The target is a DUF2478 domain-containing protein from a Spirochaetales bacterium, possibly a single domain of it: MIAIVITGDKNSGKSTFTHTLCSRLDEFGISTGGVIQIPPLPDQDQKEWFLSDQSTGEVRLLLTTEETQGWPRRGRFSINLDTFEWAKERLLASAEKYDFLVVDEIGPLELEGGGYHEALVELADRDEIDSSVGILLAIVRRELLEKVVERYNLEVSQIIDVNNPWEEELDKVVRLE

The starting design is a 73-residue minibinder: SLEEIEAQIARYERKAADLRQELIAMAAASDGDGDGDEEEERREKKKLEKKFKLKIIGRFERKIRELRRLARQ

A model of the two together, with the target as the first chain:
Amino acid sequence: MIAIVITGDKNSGKSTFTHTLCSRLDEFGISTGGVIQIPPLPDQDQKEWFLSDQSTGEVRLLLTTEETQGWPRRGRFSINLDTFEWAKERLLASAEKYDFLVVDEIGPLELEGGGYHEALVELADRDEIDSSVGILLAIVRRELLEKVVERYNLEVSQIIDVNNPWEEELDKVVRLE
Amino acid sequence: SLEEIEAQIARYERKAADLRQELIAMAAASDGDGDGDEEEERREKKKLEKKFKLKIIGRFERKIRELRRLARQ
Repeated sequence: MIAIVITGDKNSGKSTFTHTLCSRLDEFGISTGGVIQIPPLPDQDQKEWFLSDQSTGEVRLLLTTEETQGWPRRGRFSINLDTFEWAKERLLASAEKYDFLVVDEIGPLELEGGGYHEALVELADRDEIDSSVGILLAIVRRELLEKVVERYNLEVSQIIDVNNPWEEELDKVVRLE
Repeated sequence: SLEEIEAQIARYERKAADLRQELIAMAAASDGDGDGDEEEERREKKKLEKKFKLKIIGRFERKIRELRRLARQ
């Protein structure tokens, strides 16, 4: 799969950058689908990460620091498996419909075979058949980049680092020249 | 509206034409003849950039075809 990787340090604003990039792409007539995280508000004692479907605007709770009955835990997080299943369905339904397909964020959960893993494998299989899947916008922490690229056999056309000045990084993608 | 559809077609046609000019420019800038590991990496990166641009052009062309079909209704 052809991918643009959006990377940076933990809490560097990768999801906010991605929302901005999608807005700029839309202005250029380039459609985007997939899933983008909405990080928690600062100052909250219990932190909640929501997942947004880029194509519909639908939002669901993805992760919380609150201990939630029936949700598996990873470190300090309770994981909403129903939201990950919904995300898989949205990614697969969006695979061929949009110019760019956002996957926010590919990390340790996916490397262990959870989270978006099944969706990413199925997208790769579809794209191998007829190259029909949109260009992947993959959000990945800097320290996991090589593992993620190898695990999902990504063909990385660009690496966008959100720790760099954003206008320069946005221009790399928006120019498409 | 028909005017909006035609404006969108023109936008996609211009974007596709710009990308085609970039591909022509890339072809005119021939690869080096070296066989070193660095030269091979440059060739592979250039091939991927071409594949990326061709995929975007193809998607713009699909959008144009769909808009033209819509304009005839």

The site on the target combines hydrophobic strand residues (I2, I4, F100 and I135), the loop residues I30 and L176, the acidic side chains D99, D127 and E155, and exposed stretches of backbone. Binder helix 2 covers most of this surface, while helix 1 reaches target E27, G29 and L176. All structures and binding effects described here are computed, and none has been measured. Each candidate mutates the working design, the best binder so far, and is compared with it.

The first candidate is I56M, in helix 2, where the isoleucine lies against target F100 and I135. The mutation is predicted to be strongly beneficial and enters the working design. Methionine keeps F100 and exchanges I135 for L176, while binder K53 and F60 also reach L176 and binder F52 loses target I4 and S157. A longer, unbranched side chain probably lets the helix settle better onto this hydrophobic patch.

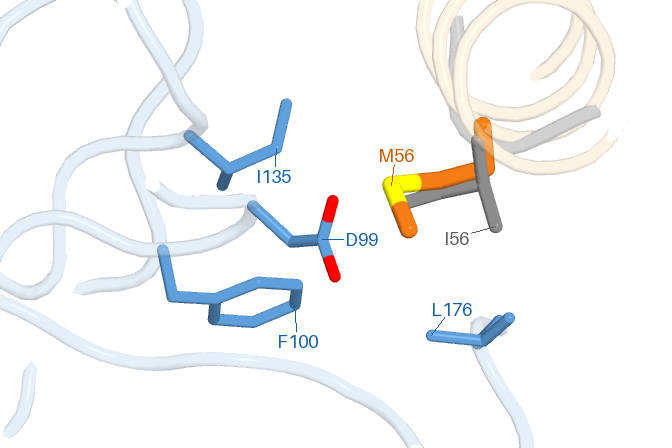
I56M near target F100, I135 and L176, with the old side chain gray, the new one orange and target residues blue. In every panel, a dashed line is a polar contact in that particular model; the description keeps to bonds found in a majority of the models.

R11K and K55A come next. In helix 1, R11 touches target F28 and hydrogen-bonds to the E27 backbone; in helix 2, K55 forms a salt bridge with target D127, bonds to the S131 and V133 backbone and rests on I135. The pair is predicted to be strongly deleterious, leaving no reliable binding mode. Alanine cannot supply the lysine's polar bonds, though the shorter side chain at 11 may contribute.

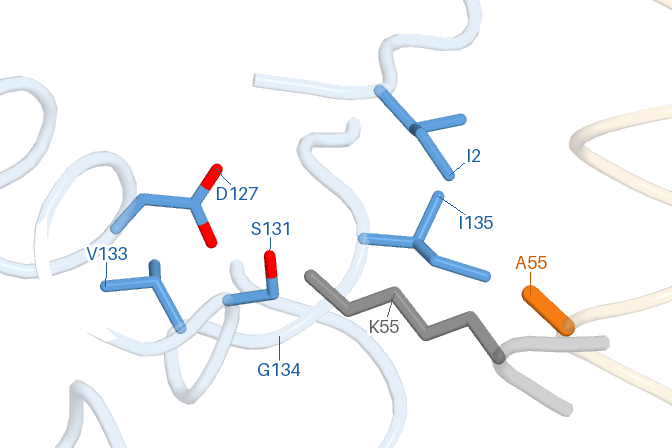
K55A beside target D127, S131, V133 and I135.

Y12F removes a hydroxyl that bonds to the backbone of target G29, and the accompanying E49K replaces a helix 2 glutamate with no steady partner. Together they are predicted to be neutral, and neither is kept. F12 still touches G29, and K49 bonds to the target E177 backbone. The lost and gained bonds may cancel, or both may matter little.

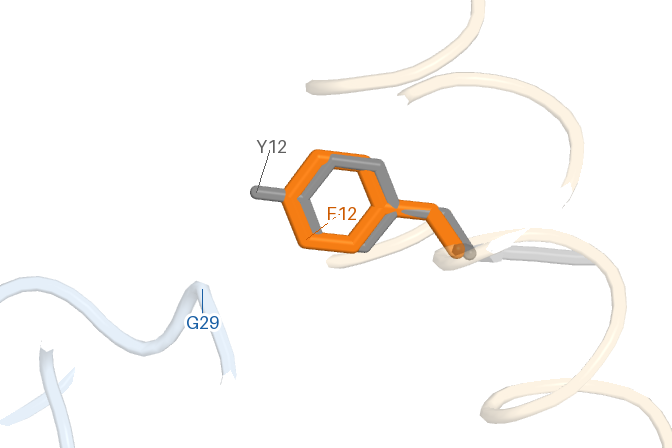
Y12F beside target G29.

M56A and F60Y alter neighbouring turns of helix 2, where M56 contacts target F100 and L176, and F60 contacts I30 and L176. A large deleterious effect is predicted, and the binder cannot be placed with confidence. Alanine may leave a cavity, and tyrosine may bring a hydroxyl into nonpolar surroundings; their effects cannot be separated.

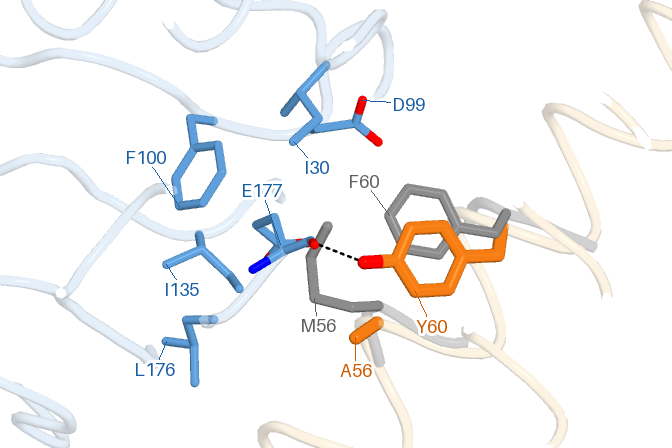
M56A and F60Y near target I30, F100 and L176.

L19K changes the helix 1 leucine that leans on target L176. This mutation alone is predicted to be highly deleterious, and no dependable pose emerges. The likely cause is the replacement of a leucine-to-leucine contact with a charge that is costly to shield from water.

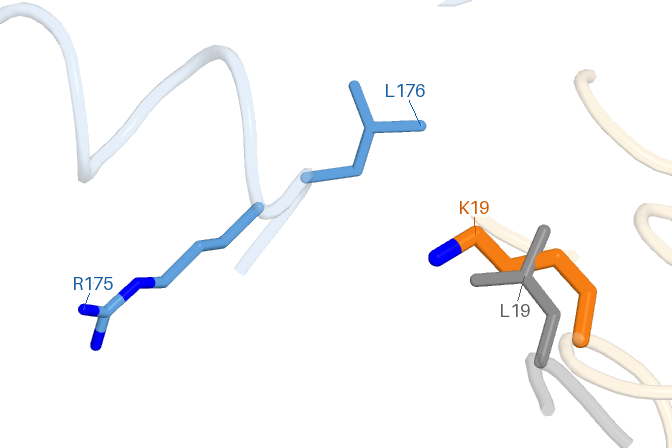
L19K beside target R175 and L176.

F52M is then paired with K55T. F52 sits among target I2, I135 and L176, and K55 is linked to D127 and the nearby backbone. The candidate is predicted to be strongly deleterious, with its placement unresolved. Methionine lacks the ring's broad face, and threonine is probably too short for the lysine's partners, so either could be responsible.

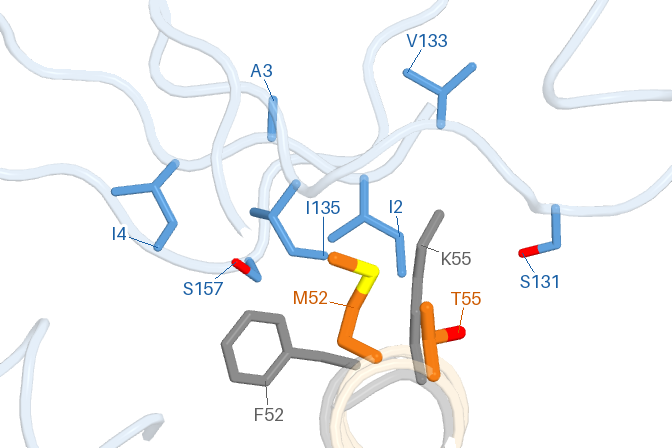
F52M and K55T, overlaid on the earlier pose, near target I2, I4, S131, V133 and I135.

In K51E with M56Q, the lysine replaced lies along target I2 and pairs with E155, and the methionine meets F100 and L176. Their joint effect is predicted to be severely deleterious, and no credible complex results. Glutamate would face a like charge, while glutamine resembles methionine in length but puts a polar amide against hydrophobic residues.

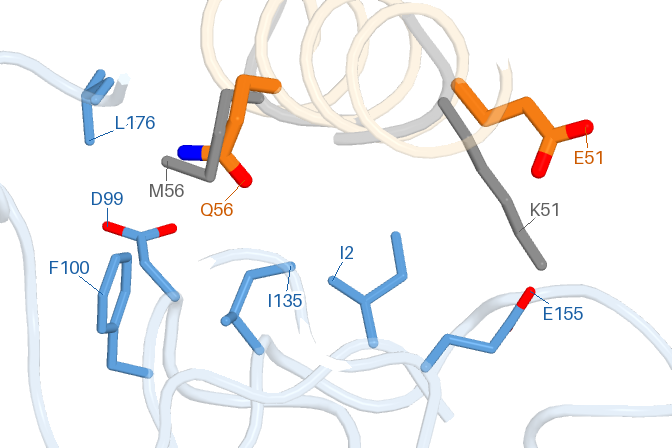
K51E and M56Q, overlaid on the earlier pose, near target I2, F100, E155 and L176.

E49K returns, now with L48Y. The helix 2 leucine touches target I2, E155, V156 and S157, whereas E49 has no lasting contact. This combination is predicted to be beneficial, and both mutations join the working design. Y48 lies over E155 and V156, K49 bonds to the backbone of S157 and E177, and binder F52 gains target I4, F100 and S157. Better seating of this part of the helix is a plausible explanation, although neither mutation is tested alone.

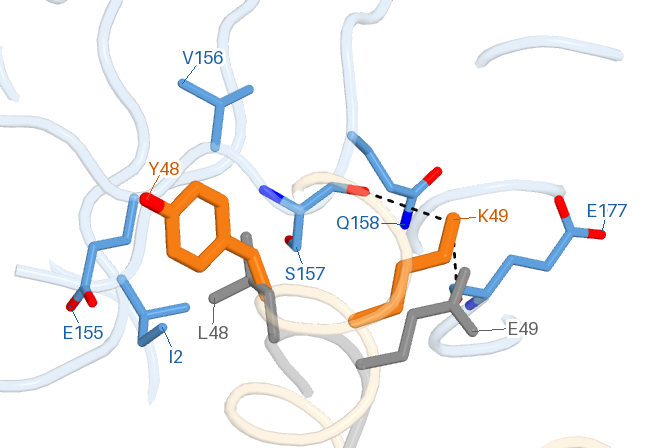
L48Y and E49K near target E155, V156, S157 and E177.

K51Q takes the charge from the lysine that contacts target I2 and forms a salt bridge with E155. It is predicted to be strongly deleterious, leaving the pose uncertain. Because even an uncharged replacement fares badly, the lysine's attraction to E155, and perhaps its reach along I2, appears important in itself.

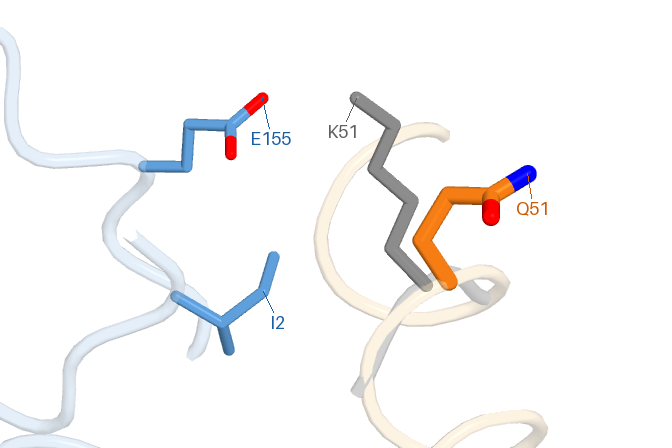
K51Q, overlaid on the earlier pose, with target I2 and E155.

K63R modifies another helix 2 salt bridge, the one to target D99. The prediction is neutral, so the working design retains lysine. Arginine preserves the bridge and adds a bond to the target G29 backbone; elsewhere, binder M56 gains target D99 and binder F60 loses target I30. Either positive side chain seems adequate here.

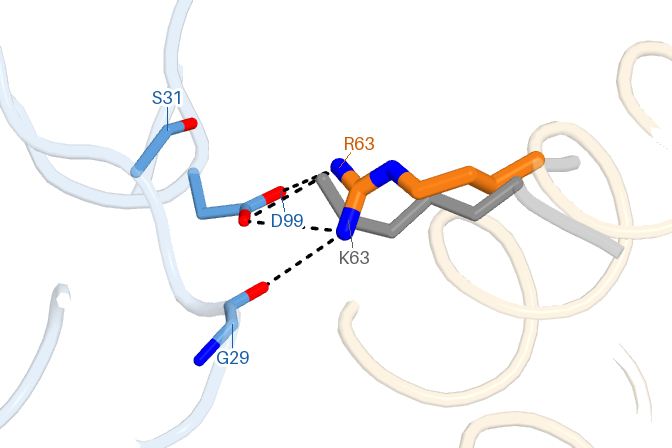
K63R near target G29, S31 and D99.

Y48R and K53R replace the tyrosine over target E155 and V156 and the helix 2 lysine that bonds to the backbone of L176 and E177. The two are predicted to be strongly deleterious together. R48 keeps both neighbours and adds a bond to the V156 backbone, R53 retains only E177, and binder K49 rests less closely on target S157. These modest shifts do not readily explain so large a loss.

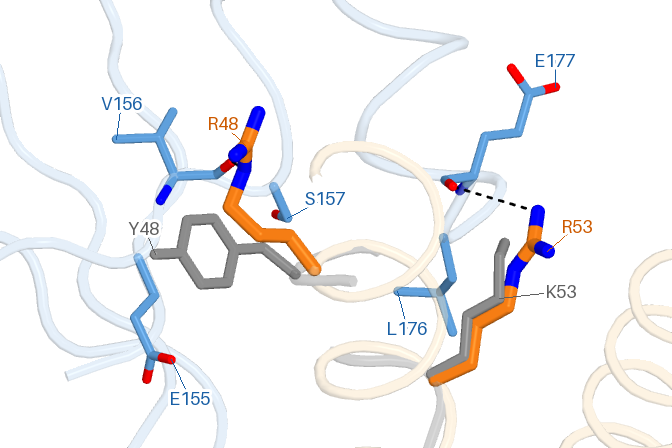
Y48R and K53R near target E155, V156, L176 and E177.

K55V changes only the lysine that now engages target D127, the V133 backbone and I135. The predicted effect is strongly deleterious. The binder adopts a different pose, with valine against target L176. As with alanine and threonine, a short, uncharged side chain cannot make the salt bridge, which suggests that K55 helps fix the binder's position.

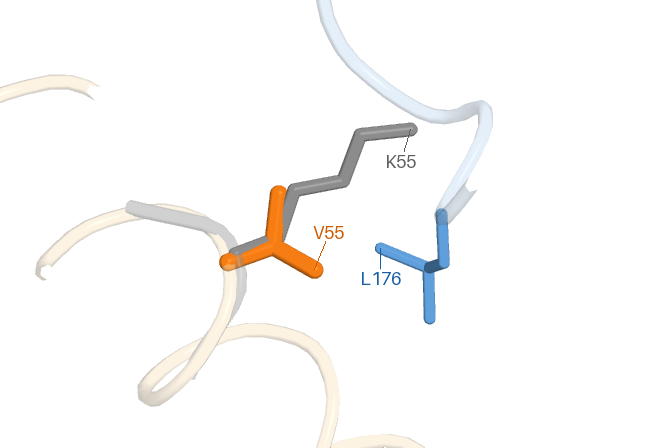
K55V with target L176, the old binder overlaid on the new pose.

K49H is combined with M56W. K49 bonds to the backbone of target S157 and E177, and M56 rests on F100. This candidate is predicted to be highly deleterious and has no well-defined placement. Tryptophan may be too bulky for the space methionine fills, and histidine may fall short of the backbone partners.

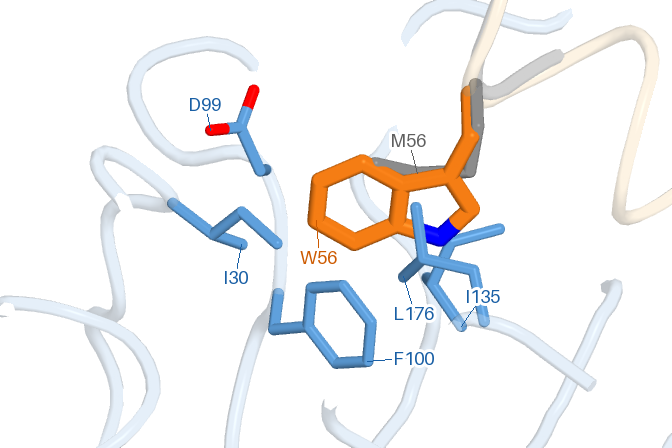
M56W, overlaid on the earlier pose, near target I30, F100, I135 and L176.

R59L and K63Y replace the helix 2 residues that form salt bridges with target D99; R59 also bonds to the Y98 backbone. A strongly deleterious effect is predicted, without a trustworthy pose. Neither replacement is charged, so the aspartate would presumably be covered without a compensating partner.

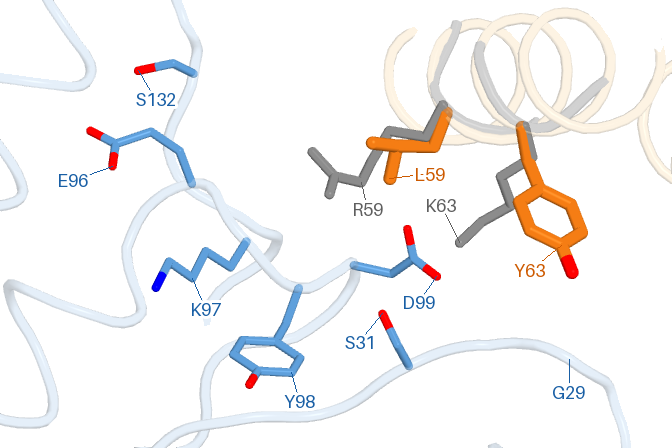
R59L and K63Y, overlaid on the earlier pose, near target E96, Y98 and D99.

K15R and R59E change a helix 1 lysine bonded to the target F28 backbone and the arginine paired with D99. The combination is predicted to be severely deleterious, and the binding mode is again unclear. Repulsion between the new glutamate and D99 is the more obvious suspect, but K15R cannot be excluded.

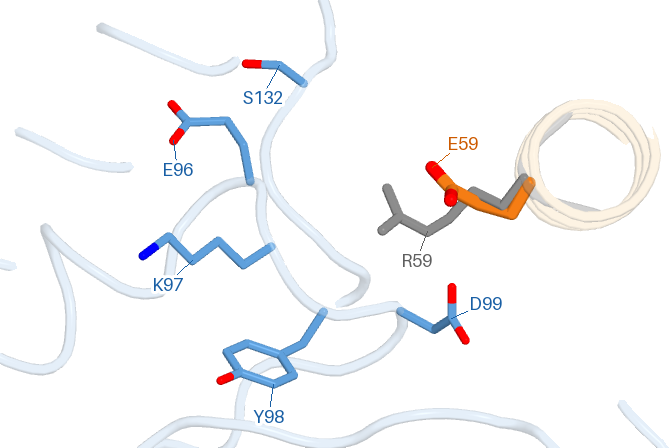
R59E, overlaid on the earlier pose, near target E96, Y98 and D99.

K15M and E22T both lie in helix 1, where K15 bonds to the target F28 backbone and E22 only grazes L176. The pair is predicted to be beneficial and is carried forward. M15 merely brushes F28, and T22 has no persistent target contact. The contacts do not explain the gain, nor can it be assigned to either mutation.

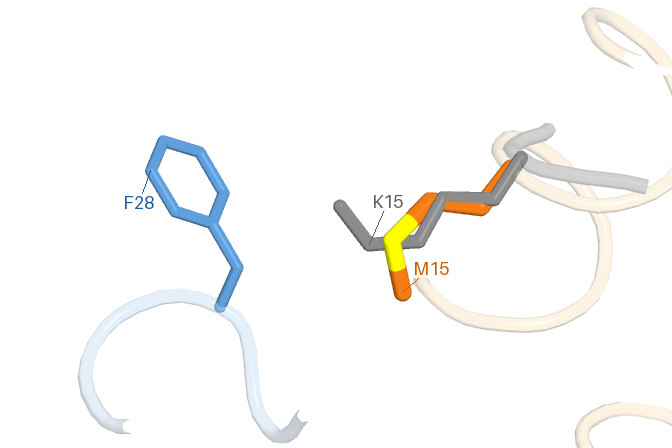
K15M beside target F28.

The best design overall carries K15M, E22T, L48Y, E49K and I56M. It is predicted to be a large improvement on the start, and its interface is modelled with confidence: SLEEIEAQIARYERMAADLRQTLIAMAAASDGDGDGDEEEERREKKKYKKKFKLKMIGRFERKIRELRRLARQ

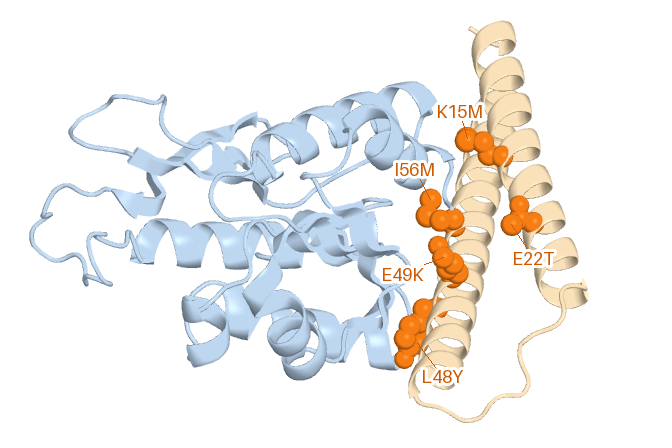
The final complex, with the target pale blue, the binder pale orange and the side chains that differ from the start as orange spheres.

For this target, the predictions favor a hydrophobic centre bordered by long, positively charged side chains. In the best design, binder F52 covers target I2, I4, F100 and I135, M56 meets F100, F60 meets I30 and L176, and L19 also contacts L176. Methionine is favored over isoleucine at 56, while the candidates with a small, polar or very bulky residue there fare poorly, always alongside another mutation.

Around this centre, the predictions favor lysine at binder positions 51 and 55 for target E155 and D127, arginine at 59 for D99, and lysine or arginine at 63. Y48 and K49 are favored as a pair along target residues 155 to 157, as are M15 and T22 in helix 1, for reasons that remain unclear. The changes to avoid are a charge at 19, loss of the lysine at 51 or 55 and, less certainly, an uncharged or acidic residue at 59.